# Antibody Fv replacements against coenzyme PQQ synthesis protein D

Target, coenzyme PQQ synthesis protein D from Rickettsiella: MIQENQFNLDAPIGLASGFRLQWEKSQARYVLLYPEGMITLNTTAAEILKLCDGYRSITTIISALHTQYKHGAILHLTEDTHHFLITALQKGWLTVF

Starting Fv, with the heavy chain (HC) and light chain (LC) each numbered sequentially: VH: DVQLQESGPSLVKPSQTLSLTCSVTGDSLTGKIWSWIRKFPGNRLEYMGFVFAEGIYYYNPSLKSRISITRDTSKNQYYLDLNSVTTEDTATYYCANSSRGYWGQGTLVTVSA VL: DIVLTQSPATLSVTPGNSVSLSCRASQSVSDNLHWYQQKSHESPRLLIKYATELESGIPSRFSGSGSGTDFTLSINSVETEDFGMYFCQQEYSLPITFGGGTKLEIK

Backbone model:
Amino acid sequence: MIQENQFNLDAPIGLASGFRLQWEKSQARYVLLYPEGMITLNTTAAEILKLCDGYRSITTIISALHTQYKHGAILHLTEDTHHFLITALQKGWLTVF
Amino acid sequence: DVQLQESGPSLVKPSQTLSLTCSVTGDSLTGKIWSWIRKFPGNRLEYMGFVFAEGIYYYNPSLKSRISITRDTSKNQYYLDLNSVTTEDTATYYCANSSRGYWGQGTLVTVSA
Amino acid sequence: DIVLTQSPATLSVTPGNSVSLSCRASQSVSDNLHWYQQKSHESPRLLIKYATELESGIPSRFSGSGSGTDFTLSINSVETEDFGMYFCQQEYSLPITFGGGTKLEIK
């Protein structure tokens, strides 16, 4: 179960220390690199993580996605983005600033 | 067990604002889309819009700037305001959760002088 | 707006027989097509999500098929409780739109 109230969700979100978003040419997709390994990302996860720049809150990230993606399951995207960000914060991929 | 229930007036005069409340039990409003949908006489369904969070909502362009959907997480309620109604806004109004697996019972609102 | 065209408008069937209801989209909606049943004086009831996924609690005599622009709801061995209106709905693109419905009635 995801515990939203563990985090100040009005605060900006960015990659945790040591994590880096990188295009992996051999797989033709983005990966999330960290000192002990890497995490393969689907297209949606990569687009969300590009917006986690340390200046955008969860709400602002979702708003930016709405602007970028005018078609294709926007209700679905809204909830999935929220869920992804909370999960990534809990896993320590992201941190609040 | 998620339950949604619409409440509000059944009769509204033209040019007034139609205001409805959806009371939600069995789930939290936070982190989810909450929708308003209406069914006109003749069985035509129209998706009106949703609220998700502060500053994140969507309104069907067919309603132009007449619609507002808001929420109050402390009461676990969300609201529909439809301004400047006409007889063409006569419909059964439903609230529904994001998956639309849970709907309210619907409330008939008649717009008549 | 994506227009969903349902056919036939009315379908008369004897209980025990099987039927198929059509929904065609004006442009591709991928698999973002859902089916609802609405009986008189009731709210819509979700039957099928994402074209083919049976919603929890829905009898297995209901099934969905299709992708892109052409979608079918099938009811194997129609029961008396199945009579009512059936709507398709897309959420691929905003605004979300619904089909005009198919009335399933007793023959």

Every structure, and every gain, loss or lack of change described here, was computed rather than measured.

## HC Tyr57 to His

Replacing HC Tyr57 with His was predicted to leave the stability of the complex essentially unchanged. Neither ring made a lasting target contact from this CDR-H2 position. LC Tyr92 picked up a contact with target His71, to no evident benefit, and the starting design was kept.

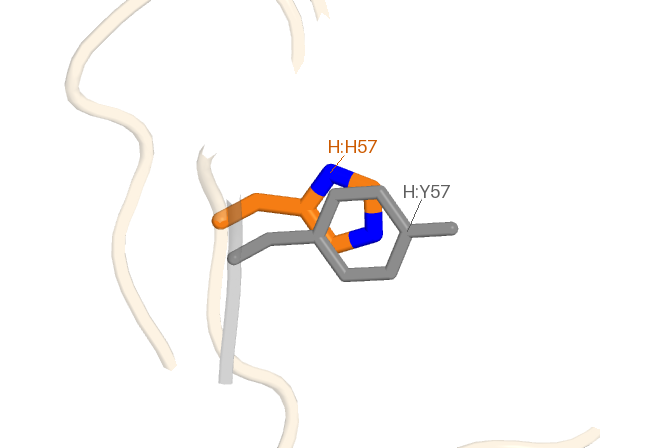
HC Tyr57 to His, with the old side chain gray and the new one orange; target residues, blue in the close-ups, are too distant to appear here. In every panel, a dashed line is a polar contact in that particular model; the text follows the consensus of the predictions, so the two can differ.

## LC Tyr92 to Arg

Arg in place of LC Tyr92, in CDR-L3, was predicted to stabilize the complex. Tyr had formed a backbone-to-backbone hydrogen bond with target Gly72, whereas Arg lay against Lys70 in the same loop and hydrogen-bonded to its backbone.

Elsewhere, HC Arg71 gained a salt bridge to target Glu4, and HC Ser99 met target His76 with a backbone hydrogen bond. HC Phe52 lost target Ile62, and HC Ser98 lost its bond to target Glu79. The benefit may have come from this wider rearrangement. The mutant became the best design so far.

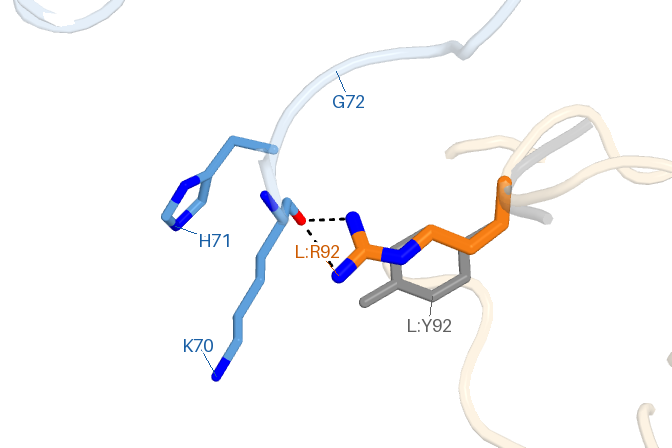
LC Tyr92 to Arg near target Lys70, His71 and Gly72, with the earlier binder superimposed on the new pose.

## HC Gly55 to Arg

Changing HC Gly55 to Arg had a neutral predicted effect. From CDR-H2, Gly had only grazed target Thr59, while Arg reached a salt bridge with target Asp10. Exposed charge pairs compete with water, which may explain the lack of gain. Gly stayed.

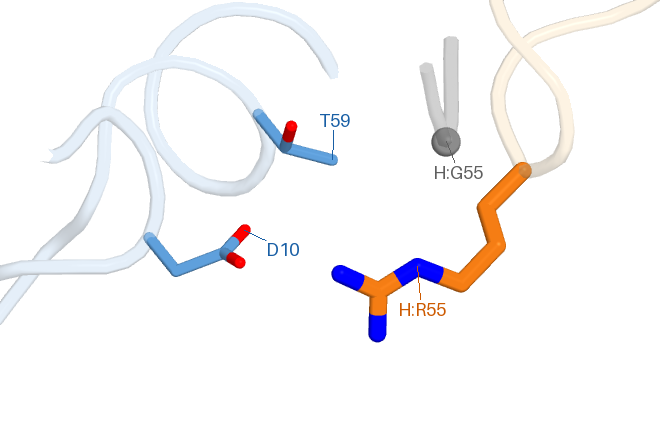
HC Gly55 to Arg, with target Asp10 and Thr59.

## HC Ile33 to Pro and HC Phe52 to Trp

Together, HC Ile33 to Pro and HC Phe52 to Trp were predicted to destabilize the complex severely. Ile33, in CDR-H1, had rested on target Leu75, Thr78 and Glu79 and made a backbone hydrogen bond to Glu79. Phe52, in CDR-H2, had covered Thr78, Glu79 and His82 on the same helix.

The mutant could not be placed reliably on the target and was dropped. Pro lacks a backbone NH to donate, and Trp may have crowded the helix, so either could have been responsible.

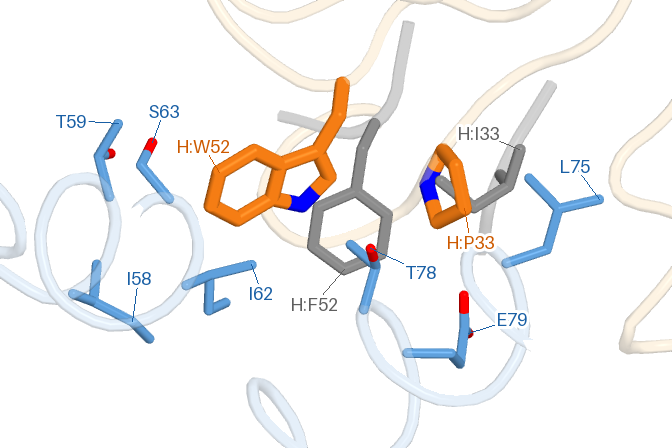
HC Ile33 to Pro and HC Phe52 to Trp, with target residues including Ile62, Leu75, Thr78 and Glu79.

## LC Ser93 to Gly

The LC Ser93 to Gly mutant was predicted to destabilize the complex. A faint contact with target Ile74 gave way to one with Gly72, and the binder shifted. HC Phe50 and Tyr58 reached target Ile74, but HC Phe52, Arg71 and Ser99 lost interactions with target Glu79, Glu4 and His76, respectively. Gly may have made CDR-L3 too flexible, and Ser was retained.

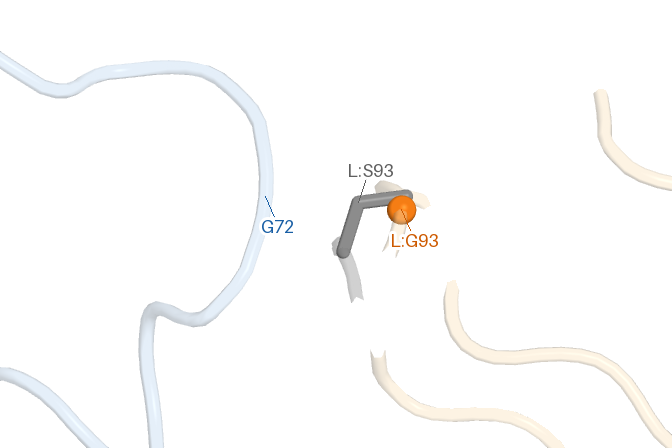
LC Ser93 to Gly near target Gly72, with the earlier binder superimposed on the new pose.

## HC Lys32 to Thr and HC Ile33 to Val

Pairing HC Lys32 to Thr with HC Ile33 to Val in CDR-H1 was predicted to destabilize the complex. Thr hydrogen-bonded to target Glu79, which Lys had only brushed, and Val kept the contacts of Ile. However, HC Thr30 and Arg71 lost target Glu4, and HC Ser99 lost its bond to target His76. Those losses may have outweighed the new bond. Neither replacement was kept.

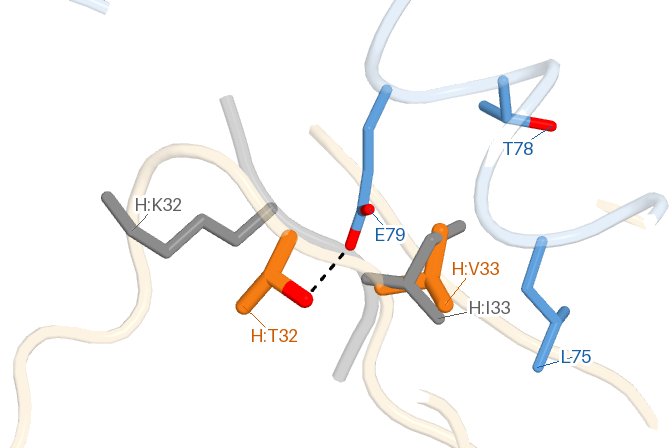
HC Lys32 to Thr and HC Ile33 to Val, with target Leu75, Thr78 and Glu79.

## HC Gly55 to Thr and LC Glu91 to Phe

Destabilization was predicted for HC Gly55 to Thr combined with LC Glu91 to Phe. Thr made only glancing contact with target Thr59 and Ser63. Glu91, in CDR-L3, had nestled against target Ala73 and Leu75 and hydrogen-bonded to the backbone of Ile74, Leu75 and His76, as well as the His76 side chain. Phe merely skimmed target Gly72 and His76.

HC Phe52 traded target Glu79 for Ile62, and the bonds from HC Arg71 and Ser99 disappeared. Loss of the Glu91 network seemed the likeliest cause, although the replacements were not separated. Both were discarded.

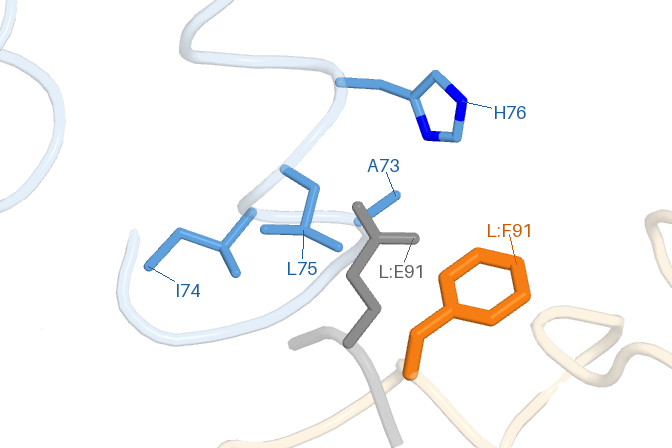
LC Glu91 to Phe, with target Ala73, Ile74, Leu75 and His76.

## HC Arg100 to Ile

Replacing HC Arg100 with Ile in CDR-H3 was predicted to stabilize the complex. Arg had formed a salt bridge with target Glu79. Ile instead joined the hydrophobic residues around target Leu75, while HC Ser98 regained its hydrogen bond to Glu79.

Burying Leu75 while keeping a polar partner for Glu79 was apparently worth more than the salt bridge. The gain came even though HC Thr30 and Arg71 left target Glu4 and HC Phe52 left target Thr78. Ile100 was carried forward with LC Arg92.

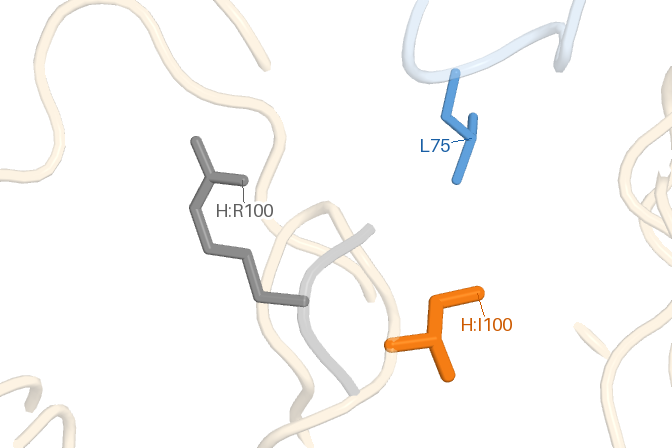
HC Arg100 to Ile beside target Leu75, with the earlier binder superimposed on the new pose.

## LC Ser93 to Ala

With LC Ser93 changed to Ala, predicted stability held steady. Both residues lay at the fringe of target Ile74. The hydroxyl therefore seemed dispensable, and the earlier loss with Gly more plausibly reflected backbone freedom. Ser remained.

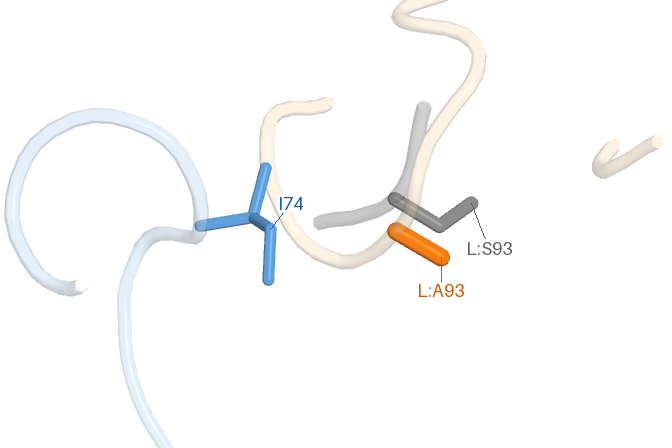
LC Ser93 to Ala, with target Ile74.

## LC Tyr50 to Lys

Lys in place of LC Tyr50, in CDR-L2, was predicted to destabilize the complex. Tyr had lightly touched target Ala73, and Lys found no consistent partner. So small a contact change did not explain the result, though the ring may have helped shape the binding surface. Tyr was kept.

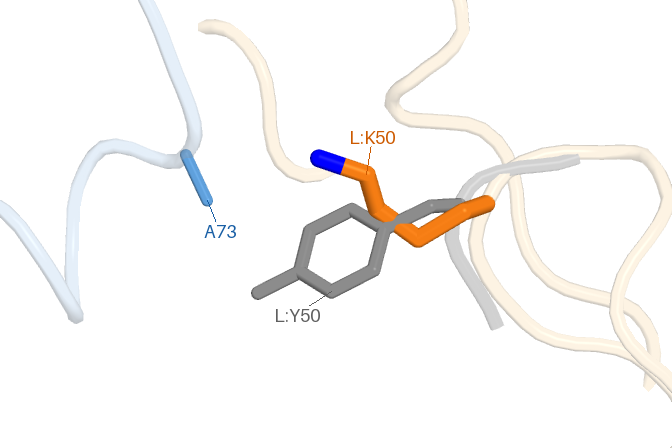
LC Tyr50 to Lys, with target Ala73.

## HC Ala53 to Gln

The HC Ala53 to Gln replacement was predicted to stabilize the complex. Ala had made no lasting target contact, but the longer Gln reached from CDR-H2 to lie against target His82. HC Phe52 also recovered target Thr78, and LC Asn32 hydrogen-bonded to the backbone of target Ala73. Fuller coverage of the helix probably contributed, and this mutant became the best design so far.

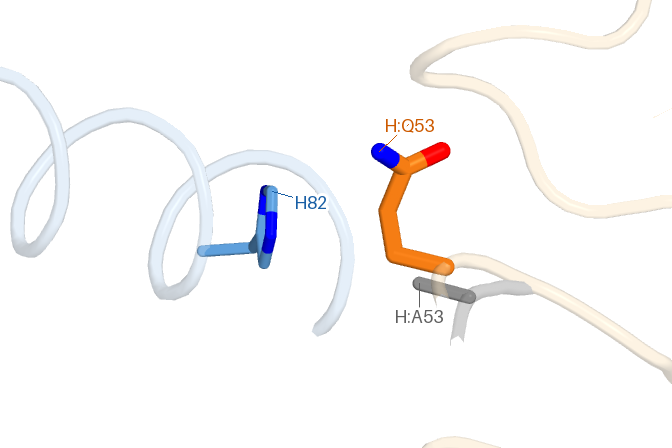
HC Ala53 to Gln, with target His82.

## LC Arg92 to Asn

Exchanging LC Arg92 for Asn made no appreciable difference to predicted stability. The hold on target Lys70 gave way to light contacts with Lys70, Gly72 and Ile74, while HC Gln53 gained a hydrogen bond to target Glu4. Positive charge at position 92 thus appeared unnecessary, and the earlier gain may have owed something to removing Tyr. Arg was retained.

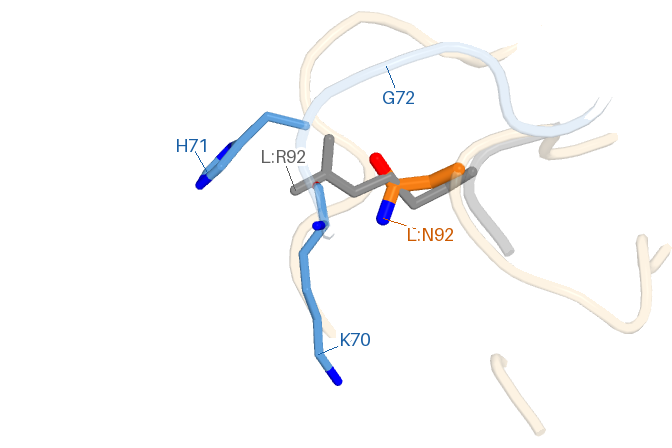
LC Arg92 to Asn, with target Lys70, His71 and Gly72.

## LC Ser93 to Glu

A neutral effect was predicted for LC Ser93 to Glu. Like Ser, Glu skirted target Ile74, and it approached target Lys70 without forming a salt bridge. HC Gln53 again bonded to target Glu4. This peripheral position seemed tolerant of side chains as different as Ala and Glu, and Ser stayed.

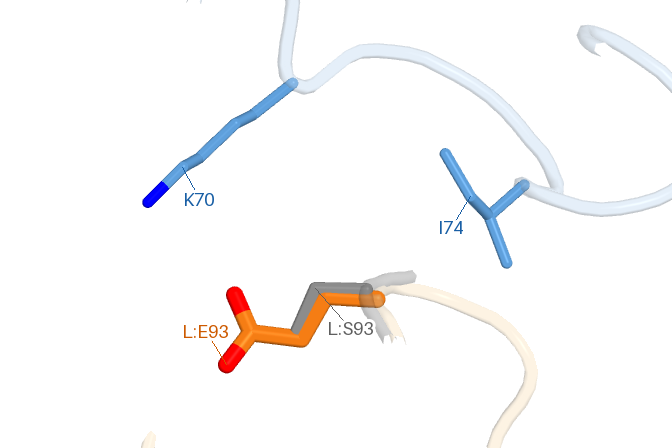
LC Ser93 to Glu, with target Lys70 and Ile74.

## HC Ile33 to Leu and HC Gln53 to Ser

Combining HC Ile33 to Leu with HC Gln53 to Ser was predicted to destabilize the complex. Leu preserved the contacts with target Leu75, Thr78 and Glu79, but Ser gave up target His82 and only brushed Glu4. New hydrogen bonds from LC Glu91 to target His76 did not compensate. Losing His82 fitted the earlier advantage of Gln over Ala, though a poorer fit of Leu could not be excluded. The mutant was set aside.

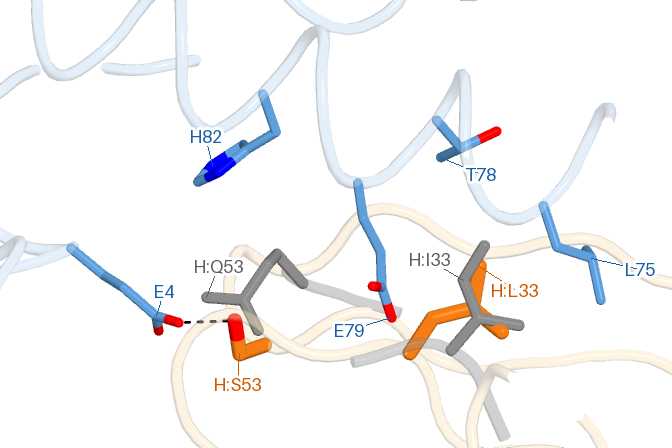
HC Ile33 to Leu and HC Gln53 to Ser, with target Glu4, Leu75, Thr78, Glu79 and His82.

## LC Glu91 to Phe and LC Arg92 to Gly

Changing LC Glu91 to Phe and LC Arg92 to Gly was predicted to destabilize the complex greatly. The original pair had gripped target Lys70 and the stretch from Ala73 to Leu75, largely through hydrogen bonds to the backbone. No dependable binding arrangement emerged for the mutant, which was dropped. Phe has no side-chain hydrogen-bonding groups, and Gly may have loosened CDR-L3, but their shares of the loss were unknown.

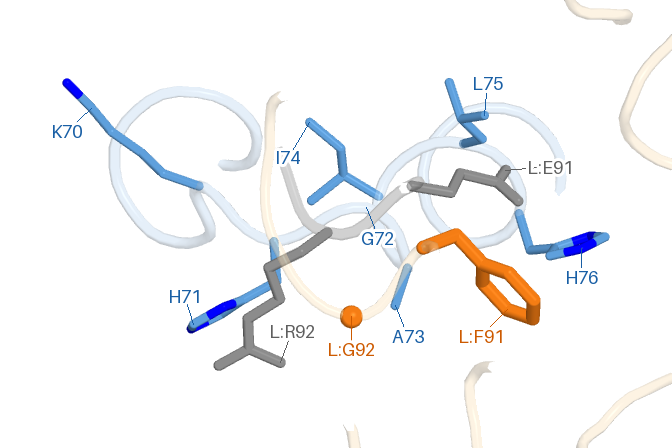
LC Glu91 to Phe and LC Arg92 to Gly, with the target segment from Lys70 to His76.

## HC Gly55 to Arg and HC Tyr57 to His

Made together, HC Gly55 to Arg and HC Tyr57 to His were predicted to stabilize the complex. Gly55 had by now formed a backbone hydrogen bond to target Thr59. Arg instead leaned on target Leu9 and made a salt bridge with Asp10, while His57, like Tyr, had no lasting target contact. HC Gln53 bonded to target Glu4, and LC Arg92 no longer lay against target Lys70.

Each replacement had been neutral alone, but in designs lacking HC Ile100 and Gln53. The gain could therefore have reflected the pairing or the changed background. Both were carried forward.

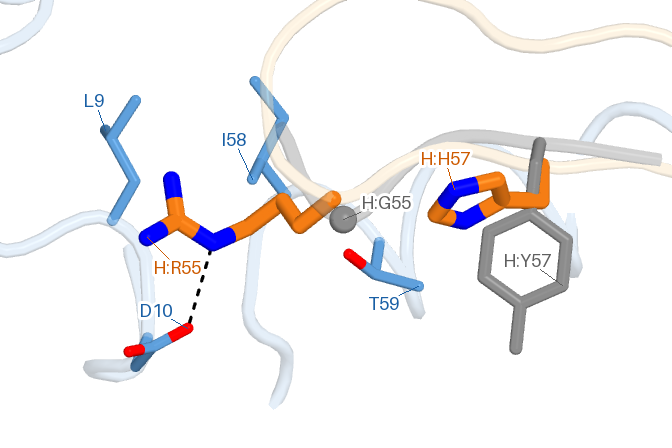
HC Gly55 to Arg and HC Tyr57 to His, with target Leu9, Asp10, Ile58 and Thr59.

## HC Ser98 to Phe

Phe in place of HC Ser98, in CDR-H3, was predicted to destabilize the complex. It exchanged a hydrogen bond to target Glu79 for contact with target Leu75, which HC Ile100 then lost. HC Ser99 took over the Glu79 bond, and LC Glu91 gained bonds to target His76. The ring seemed to displace an existing hydrophobic partner rather than add one, and Ser was kept.

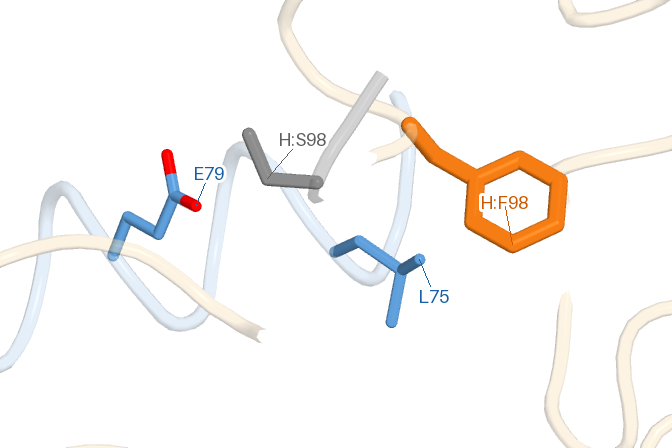
HC Ser98 to Phe, with target Leu75 and Glu79.

## The final design

The best design overall carried LC Tyr92 to Arg and HC Ala53 to Gln, Gly55 to Arg, Tyr57 to His and Arg100 to Ile. Together they were predicted to stabilize the complex greatly relative to the start, and the interface was modelled with confidence.

Final sequence: VH: DVQLQESGPSLVKPSQTLSLTCSVTGDSLTGKIWSWIRKFPGNRLEYMGFVFQERIHYYNPSLKSRISITRDTSKNQYYLDLNSVTTEDTATYYCANSSIGYWGQGTLVTVSA VL: DIVLTQSPATLSVTPGNSVSLSCRASQSVSDNLHWYQQKSHESPRLLIKYATELESGIPSRFSGSGSGTDFTLSINSVETEDFGMYFCQQERSLPITFGGGTKLEIK

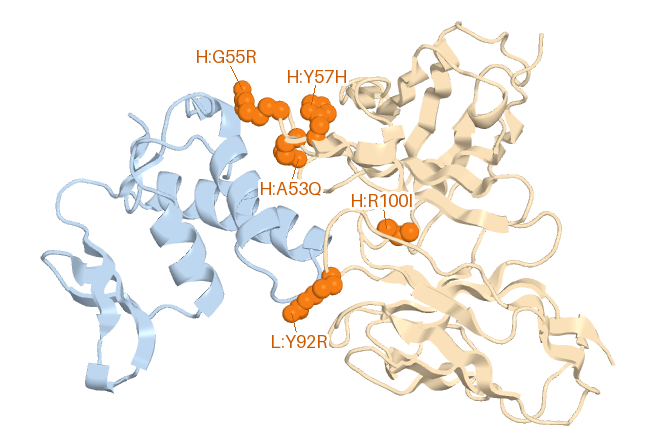
The final complex, with the target pale blue, the binder pale orange and side chains that differ from the start as orange spheres.

## What the predictions favored against this target

The predictions favored a hydrophobic pocket around target Leu75, built from HC Ile33, Phe50 and Ile100 and LC Ile96. Further along that helix, they favored aromatic HC Phe52 over target Thr78, Glu79 and His82, with the long, polar HC Gln53 reaching His82 and Glu4. Target Glu79 was served by the HC Ile33 backbone and the small hydroxyl side chain of HC Ser98, without needing a salt bridge.

The target backbone from Lys70 to Leu75 called for hydrogen-bonding partners, supplied by LC Glu91, Asn32 and Arg92, although Asn also served at 92. LC Tyr50 bonded to target His76. At the edges, LC Leu94 covered target His66 and Ile74, and HC Ile56 covered target Ile62. HC Arg55 paired with target Asp10 but was favored only alongside HC His57 in the later background.

The single replacements to avoid were Gly at LC 93, Lys at LC 50 and Phe at HC 98. Every mutant that changed HC Ile33 or LC Glu91 also fared worse, always with a second replacement present, so the predictions favored leaving both in place.